# Minibinder mutations against a fimbrial-type adhesion domain-containing protein

The target is a fimbrial-type adhesion domain-containing protein from Gammaproteobacteria.

Target sequence: MEFEMKKNLLSIIVLSTFFLSAQSNAIEHTEKNVGTITINGSVTANPTCQLQDIQPVLLPPVQASNFGDDRIAKTDAQPLFIQFSNCNDSIANIQLKIPKQAKRLLKNQVENSSNVDIAIFDANKNIIDLSNEKPKEFNLNIDSDTKTADFSFEINYMKPNGLDATPGLVKSSLAFDVIYSDVVVD

Starting binder sequence: SSGLTDEEVLAIFRREAAEVVEEYAGESHSIMMQQLSERVQGVLPNFAIFVKYQKRLIKTWLDFQAGKLSADEAVDKLVATLFEAYEEQEAQQ

Backbone model:
């Protein structure tokens, strides 16, 4: 008998692009195909919650000069909801586990493009440290009444420390695994 | 400045909630939450307060999709929840 172990692998891809408009005789920079998030999922041997469909998140275009002293783009952050439903009655807690990021940010995956990356924020506008594979913000107890777990974040562009933002497309992704537990976390 | 009356805020929330209920009736509560959050940002920019009320917003949506609420009842409940969040935001000013 062959013994196989399968991991739950759930990947979210965040794609951010700058809109570029066709220019006939004026200088105008409009980025199209602003960032998106694509959710990748896996089927497990022991399904415990159902990941809800997520629309790609599109960030509005921003001019390279329009970043604050905190390095965050001066445009509205966009919400990111990662939500689970139909959780098995035996499950009390869910943790998202990510690959360690080299920095605290989602790296721009577009080669030879903008030096701007993507920051993920908790509801209180604190940057979630993505160099940690199990951020505390990626842990929720299951709601016992609804059998749901609802992660709520915001995302925005963030320029590198000590450098001006450069123009170009931005596309990022967030991959994660799901860890289920039968014990609530305080 | 550009202060809104409570009546103007309620009108905005009713318009946006009605559009979400109409356009996204068959969609997940994740899509509903994303749409609602984006549409009310101009009046309710405090995301921490918005998220504080998300369980009520989600429950309203789930009840609507289960047929326990009419579209009009769902809009009424969404608006009431959003306005409570707005009042909390204004109280912190």
């Amino acid at each position: 008998m062959e013994f196989e172990m399968k991991k739950n692998l759930l990947s979210i891809i965040v794609l951010s692009t700058f809109f570029l408009s066709a220019q006939s005789n004026a200088i105008e920079h409009t980025e199209k195909n602003v960032g998106t998030i694509t959710i990748n999922g896996s089927v497990t041997a022991n399904p415990t919650c159902q990941l809800q469909d997520i629309q790609p998140v599109l960030l509005p275009p921003v001019q390279a000069s329009n970043f604050g002293d905190d390095r965050i783009a001066k445009t509205d952050a966009q919400p990111l909801f990662i939500q689970f439903s139909n959780c098995n009655d035996s499950i009390a807690n869910i943790q998202l586990k990510i690959p360690k990021q080299a920095k605290r940010l989602l790296k721009n995956q577009v080669e030879n493009s903008s030096n701007v990356d993507i920051a993920i924020f908790d509801a209180n506008k604190n940057i979630i440290d993505l160099s940690n594979e199990k951020p505390k913000e990626f842990n929720l107890n299951i709601d016992s009444d609804t059998k749901t777990a609802d992660f709520s974040f915001e995302i925005n562009y963030m320029k590198p420390n000590g450098l001006d933002a450069t123009p170009g497309l931005v596309k990022s992704s967030l991959a994660f695994d799901v860890i289920y537990s039968d014990v609530v976390v305080d | 400045s550009s202060g809104l009356t409570d009546e103007e805020v309620l009108a905005i929330f009713r318009r946006e909630a009605a559009e979400v209920v109409e356009e996204y009736a068959g969609e997940s509560h994740s899509i509903m939450m994303q749409q609602l959050s984006e549409r009310v940002q101009g009046v309710l920019p405090n995301f921490a307060i918005f998220v504080k009320y998300q369980k009520r917003l989600i429950k309203t949506w789930l009840d609507f999709q289960a047929g326990k609420l009419s579209a009009d009842e769902a809009v009424d409940k969404l608006v009431a929840t959003l306005f409570e969040a707005y009042e909390e935001q204004e109280a912190q000013q």

All complexes here are modeled, and all binding outcomes are predicted rather than measured.

## Trial 1: Q54R

Binder Q54, in helix 3, hydrogen-bonds to S152 on a target strand. The Q54R form is predicted to perform worse than the running best, which remains the starting design.

The variant cannot be placed reliably on the target, so its contacts are unknown. Arginine may be too long for a site that suits a neutral amide.

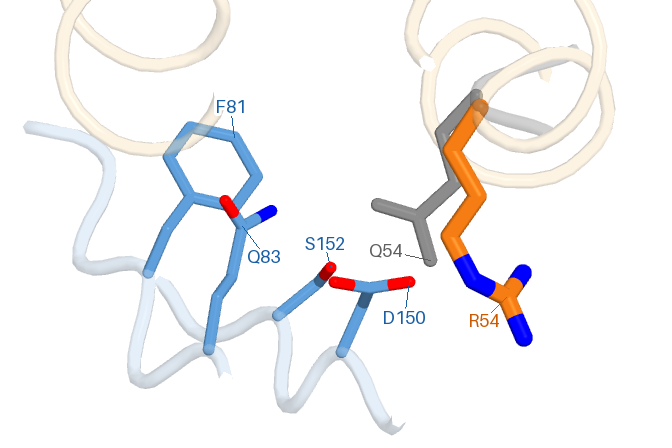
Q54R near target F81, Q83, D150 and S152, with the old side chain gray, the new one orange and target residues blue. These views use one predicted model apiece and draw its polar contacts as dashes; the description keeps to bonds found in a majority of the models.

## Trial 2: I31H/F47N

Binder I31, in helix 2, touches target Q55, while F47, in helix 3, lies across target P79, F81, A123, S152, F153 and E154. In our computations, I31H/F47N is predicted to weaken binding greatly, and the pair is dropped.

No dependable binding arrangement emerges. Trading a well-packed ring for a small amide is a likely cause, but its effect cannot be separated from that of I31H.

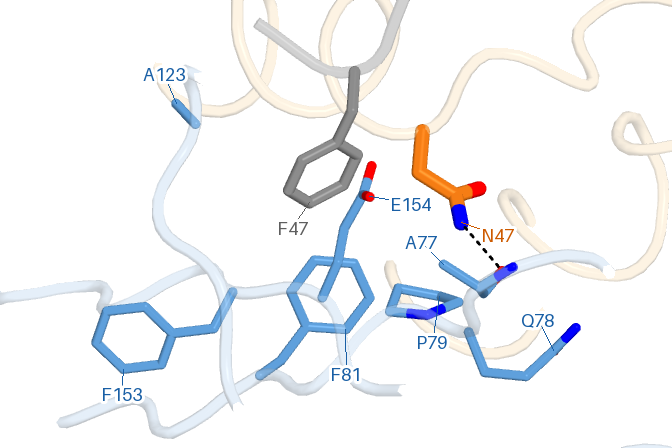
F47N with target P79, F81, A123, F153 and E154.

## Trial 3: E38Q

Binder E38, in helix 2, rests against target P79. As modeled, E38Q is a gain for binding, and it becomes the running best.

Q38 keeps the P79 contact and adds a hydrogen bond to target Q78, while binder V51 loses touch with target A123. The new bond may explain the gain. Shedding a negative charge could also help against a surface that carries D76, E154 and other acidic residues.

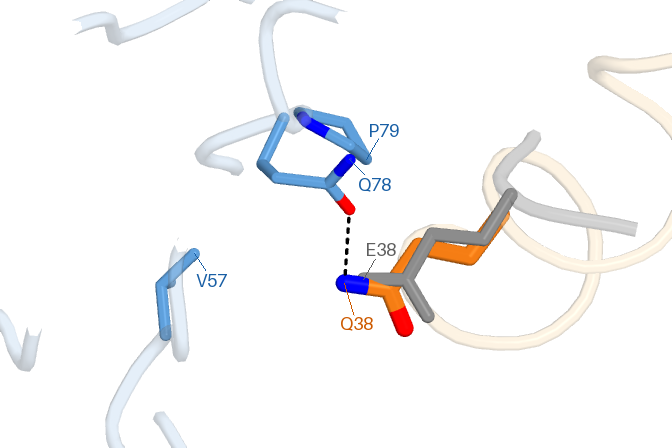
E38Q with target V57, Q78 and P79.

## Trial 4: F47Y

This mutation adds a hydroxyl to binder F47, whose ring contacts target P79, F81, A123 and S152 through E154. Per the model, F47Y probably lowers affinity, so phenylalanine stays.

Y47 retains that packing and hydrogen-bonds to the target F153 backbone. Target Q83 switches its hydrogen bond from binder H29 to binder Q54, and binder A48 leaves target A123. Stripping water from the hydroxyl and making room for it may cost more than its bond returns.

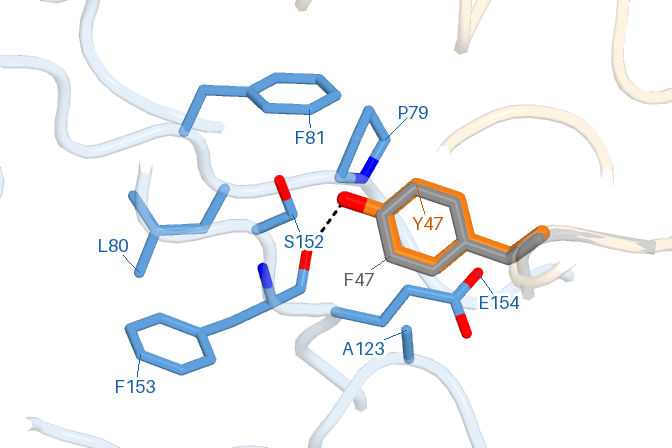
F47Y with target P79, F81, A123 and S152 through E154.

## Trial 5: F47H

Here a smaller, more polar ring replaces binder F47 where it spans the target strands bearing F81 and F153. If F47H goes ahead, the running best is expected to remain the better binder, so the mutation is left out.

H47 touches target A123 and E154 and bonds to the F153 backbone, but gives up packing with P79, F81 and S152. Binder Q54 gains a bond to the target D150 backbone. The polar additions apparently cannot replace broad nonpolar coverage.

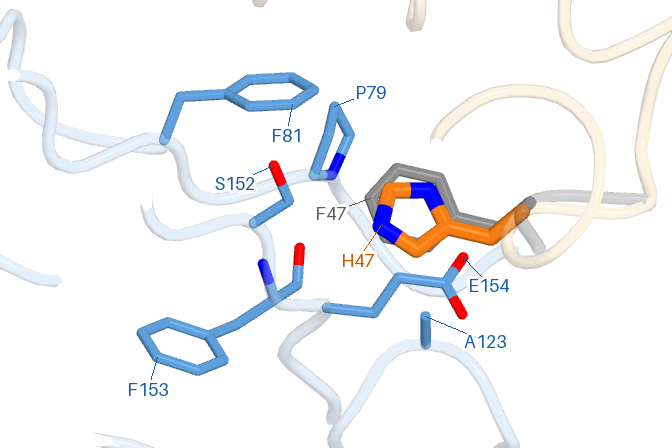
F47H with target P79, F81, A123 and S152 through E154.

## Trial 6: H29L/F47P

Binder H29, in helix 2, touches target Q52 and hydrogen-bonds to Q83 and D150, and binder F47 covers the patch around target F81 and F153. The H29L/F47P form is predicted to perform far worse than the running best and is discarded.

The modeled complex is too uncertain to interpret. Leucine cannot make histidine's side-chain hydrogen bonds, and proline removes the aromatic ring and may distort helix 3, so either mutation could be responsible.

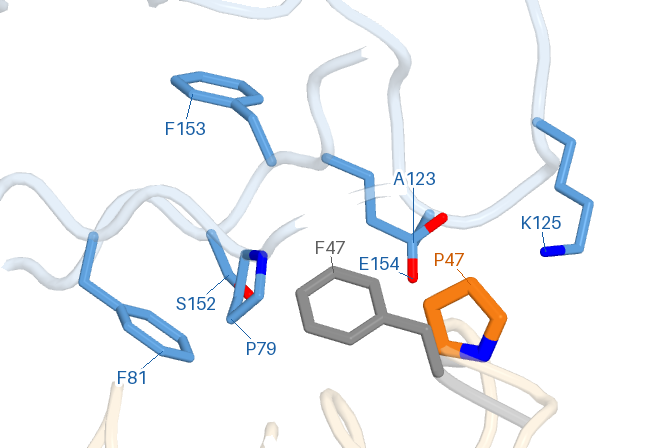
F47P with target P79, F81, A123, K125 and F153.

## Trial 7: S30M

Binder S30, in helix 2, hydrogen-bonds to the target F81 backbone and sits against target Q83, bonding to it through its own backbone. In our computations, S30M is predicted to weaken binding, and it is not kept.

M30 reaches target Q52, D53, I54, F81 and Q83 but loses the F81 hydrogen bond. Binder Q34 also loses its bond to the target P79 backbone. Despite the wider contact, methionine may be too bulky to let the helix sit comfortably.

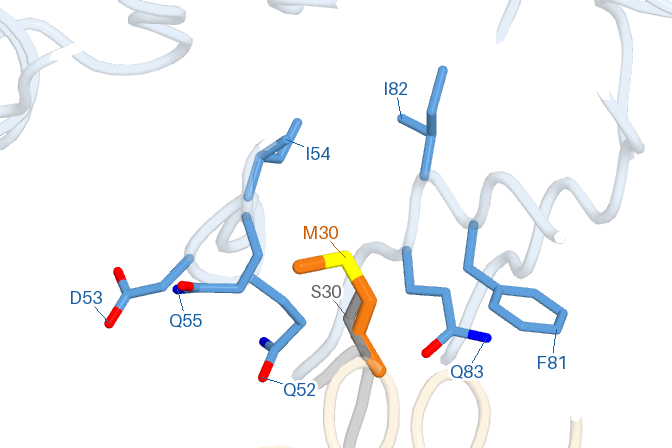
S30M with target Q52, D53, I54, F81 and Q83.

## Trial 8: V51S

Binder V51, in helix 3, leans on target S152. As modeled, V51S is a loss for binding, so valine stays.

S51 only grazes target A123 and S152. Binder A48 also loses its contact with target A123, and binder H29 its bond to target Q83. A small polar side chain probably leaves this spot near binder F47 underfilled.

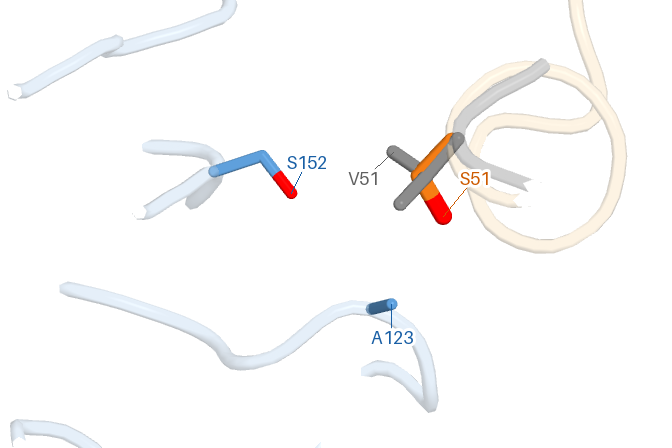
V51S with target A123 and S152.

## Trial 9: F50N/I58R

Both binder positions are in helix 3, where F50 brushes target F81 and I58 lies against target D150. Per the model, F50N/I58R probably lowers affinity sharply, and neither mutation is kept.

Arginine might seem a natural partner for D150, but there is no trustworthy placement in which to check for a salt bridge. It may crowd the interface, or losing F50 may destabilize the binder's own fold. The trial cannot distinguish these explanations.

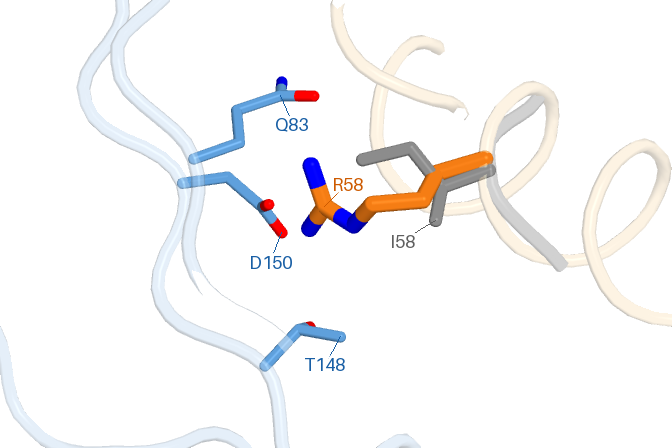
I58R with target Q83, T148 and D150, shown with the variant overlaid on the earlier design's pose.

## Trial 10: Q34V

Binder Q34, in helix 2, contacts target P79 and F81 and hydrogen-bonds to the P79 backbone. If Q34V goes ahead, the running best is expected to be the better binder, so glutamine stays.

V34 touches only target F81, although binder V51 regains target A123. The short, beta-branched valine probably has too little reach, and it is also less suited to a helix.

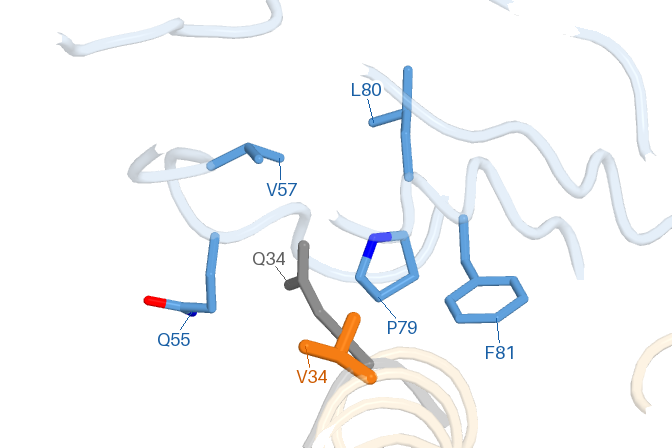
Q34V with target Q55, V57, P79 and F81.

## Trial 11: Q41Y

Binder Q41, in helix 2, touches target D76 and hydrogen-bonds to the backbone of A77 in the same loop. The Q41Y form is predicted to perform on a par with the running best, which stays unchanged.

Y41 keeps the D76 contact without the A77 bond, and binder Q34 loses its bond to target P79. The contacts do not explain why these losses cost so little.

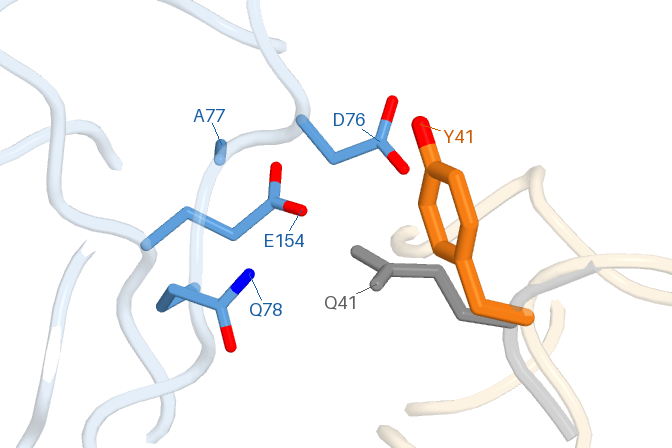
Q41Y with target D76, A77, Q78 and E154.

## Trial 12: Q34F/V51A

Binder Q34 lies over target P79 and F81, bonding to the P79 backbone, and binder V51 meets target S152. In our computations, Q34F/V51A is predicted to weaken binding greatly, and the pair is dropped.

The variant finds no convincing position on the target. A rigid ring may not fit at position 34, and alanine may underfill position 51 as serine seems to, but neither mutation is tested alone.

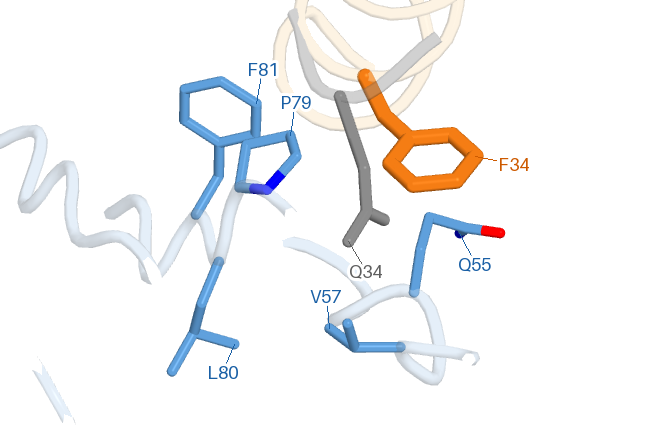
Q34F with target Q55, V57, P79 and F81.

## Trial 13: S30A/M33T

In binder helix 2, S30 hydrogen-bonds to target Q83 and the F81 backbone, and M33 rests on target F81. As modeled, S30A/M33T is a gain for binding, and both mutations join E38Q in the running best.

A30 nestles against target Q52 and Q83 without serine's hydrogen bonds, and T33 keeps the F81 contact. Binder H29, V51 and L62 pick up target S85, A123 and T146, respectively. Binder H29 loses its bond to target Q83, and binder Q34 and S37 lose contacts with target P79. The smaller side chains may let both helices settle into a better fit, though neither can be credited alone.

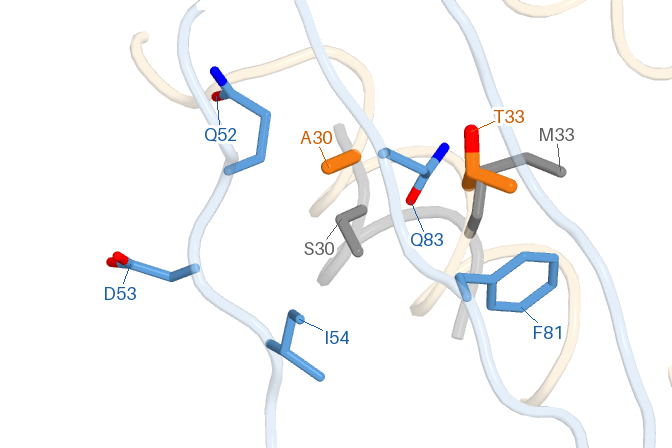
S30A/M33T with target Q52, D53, I54, F81 and Q83.

## Trial 14: Q54R

In the updated running best, binder Q54 still hydrogen-bonds to target S152. Per the model, Q54R probably lowers affinity by a large margin, so glutamine stays.

R54 bonds to S152 and the target D150 backbone, and binder Q34 gains bonds to the backbone of target P79 and F81. However, binder H29 loses its bond to D150 and its contact with target S85, and binder L62 leaves target T146. Accommodating the long arginine appears to disturb more valuable contacts, consistent with trial 1.

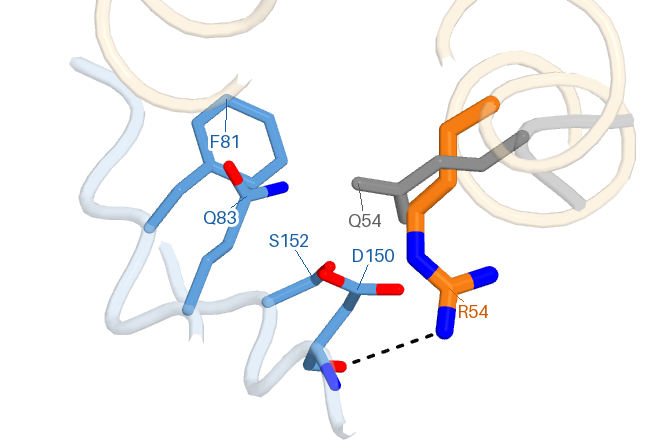
Q54R with target F81, Q83, D150 and S152.

## Trial 15: Q34L

Binder Q34 now contacts only target F81. If Q34L goes ahead, the running best is expected to be matched as a binder, and the mutation is not adopted.

L34 touches target F81 and Q55, and binder K59 meets target D145. Leucine is close to glutamine in size and favors helices, which may explain why it is tolerated where valine was not. In this background there is also no hydrogen bond to P79 to lose.

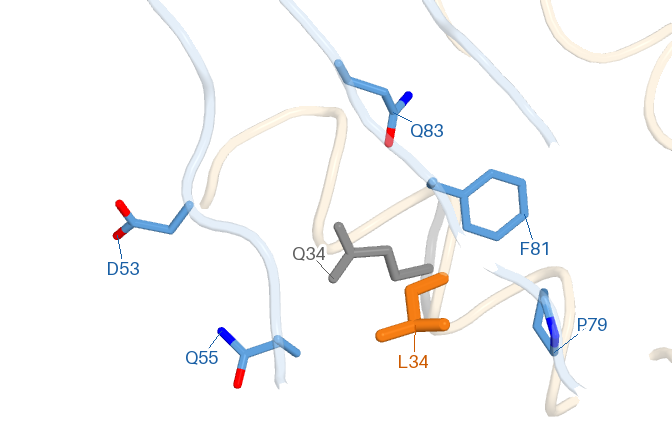
Q34L with target Q55, P79, F81 and Q83.

## Trial 16: Q41K

At this stage binder Q41 only skims target A77 and Q78. The Q41K form is predicted to perform better than the running best and replaces it.

K41 hydrogen-bonds to the target A77 backbone, while binder T33 gains contact with target Q83 and binder K59 with target D145. The flexible lysine probably anchors this part of helix 2 again. Its charge may also suit the acidic surroundings, although it forms no modeled salt bridge.

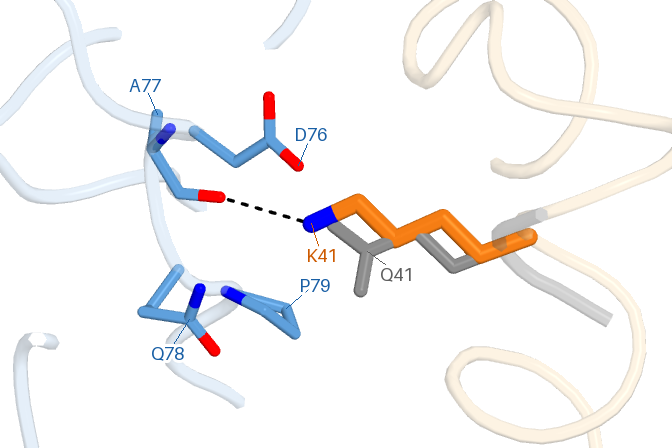
Q41K with target D76, A77, Q78 and P79.

## Trial 17: F47V

Binder F47 still covers target P79, F81, A123 and S152 through E154. In our computations, F47V is predicted to weaken binding greatly, and it is rejected.

V47 reaches only target E154. Binder V51 loses target A123, and binder K59 loses a salt bridge with target D145. Nonpolar character alone seems insufficient without the ring's size and flat face.

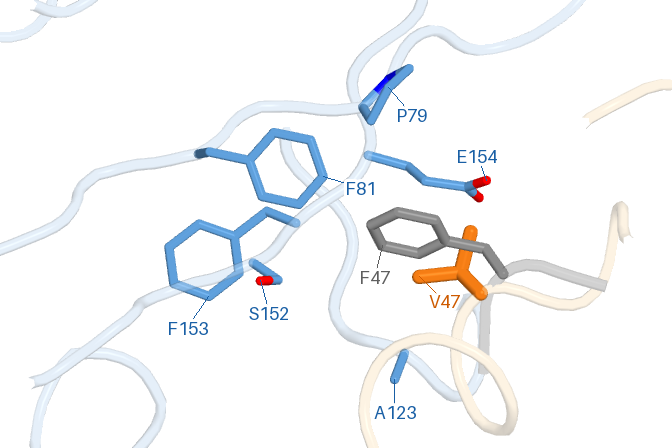
F47V with target P79, F81, A123 and S152 through E154.

## S30A/M33T/E38Q/Q41K

The overall best design carries S30A/M33T/E38Q/Q41K. It is predicted to bind far better than the starting design, and its interface is modeled with confidence.

Final binder sequence: SSGLTDEEVLAIFRREAAEVVEEYAGESHAIMTQQLSQRVKGVLPNFAIFVKYQKRLIKTWLDFQAGKLSADEAVDKLVATLFEAYEEQEAQQ

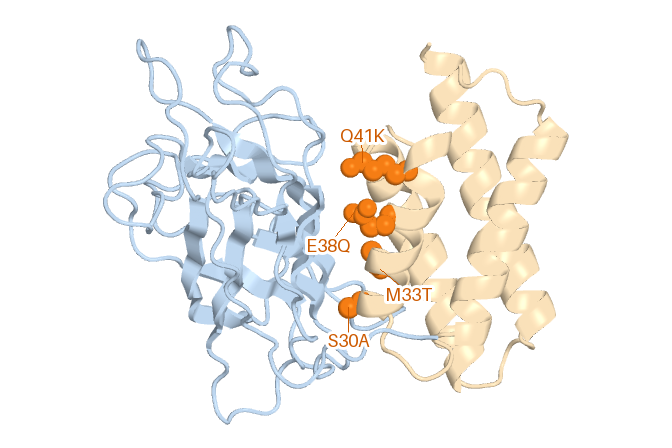
The whole final complex, with the target pale blue, the binder pale orange and the side chains that differ from the start as orange spheres.

## What this target wants from a binder

In binder helix 3, the predictions favor phenylalanine at position 47, spread across the patch formed by target P79, F81, A123 and S152 through E154. Beside it they favor a nonpolar valine at 51 and a neutral glutamine at 54, bonded to target S152. Binder K55 and K59 form salt bridges with target D143 and D145, though neither lysine is tested by mutation.

In binder helix 2, the predictions favor the compact pair A30 and T33 against target Q52, F81 and Q83, with binder H29 bonded to target D150. Position 34 accepts glutamine or leucine. Glutamine is preferred to glutamate at 38, although its bond to target Q78 is absent from the final model, and lysine is preferred at 41, where it reaches the target A77 backbone.

The predictions argue against shrinking or adding polarity to binder positions 47 and 51, and against methionine at 30, valine at 34 and arginine at 54. They also caution against choosing a mutation for an extra hydrogen bond alone, since F47Y, F47H and Q54R each add one, disturb existing contacts and lower predicted binding.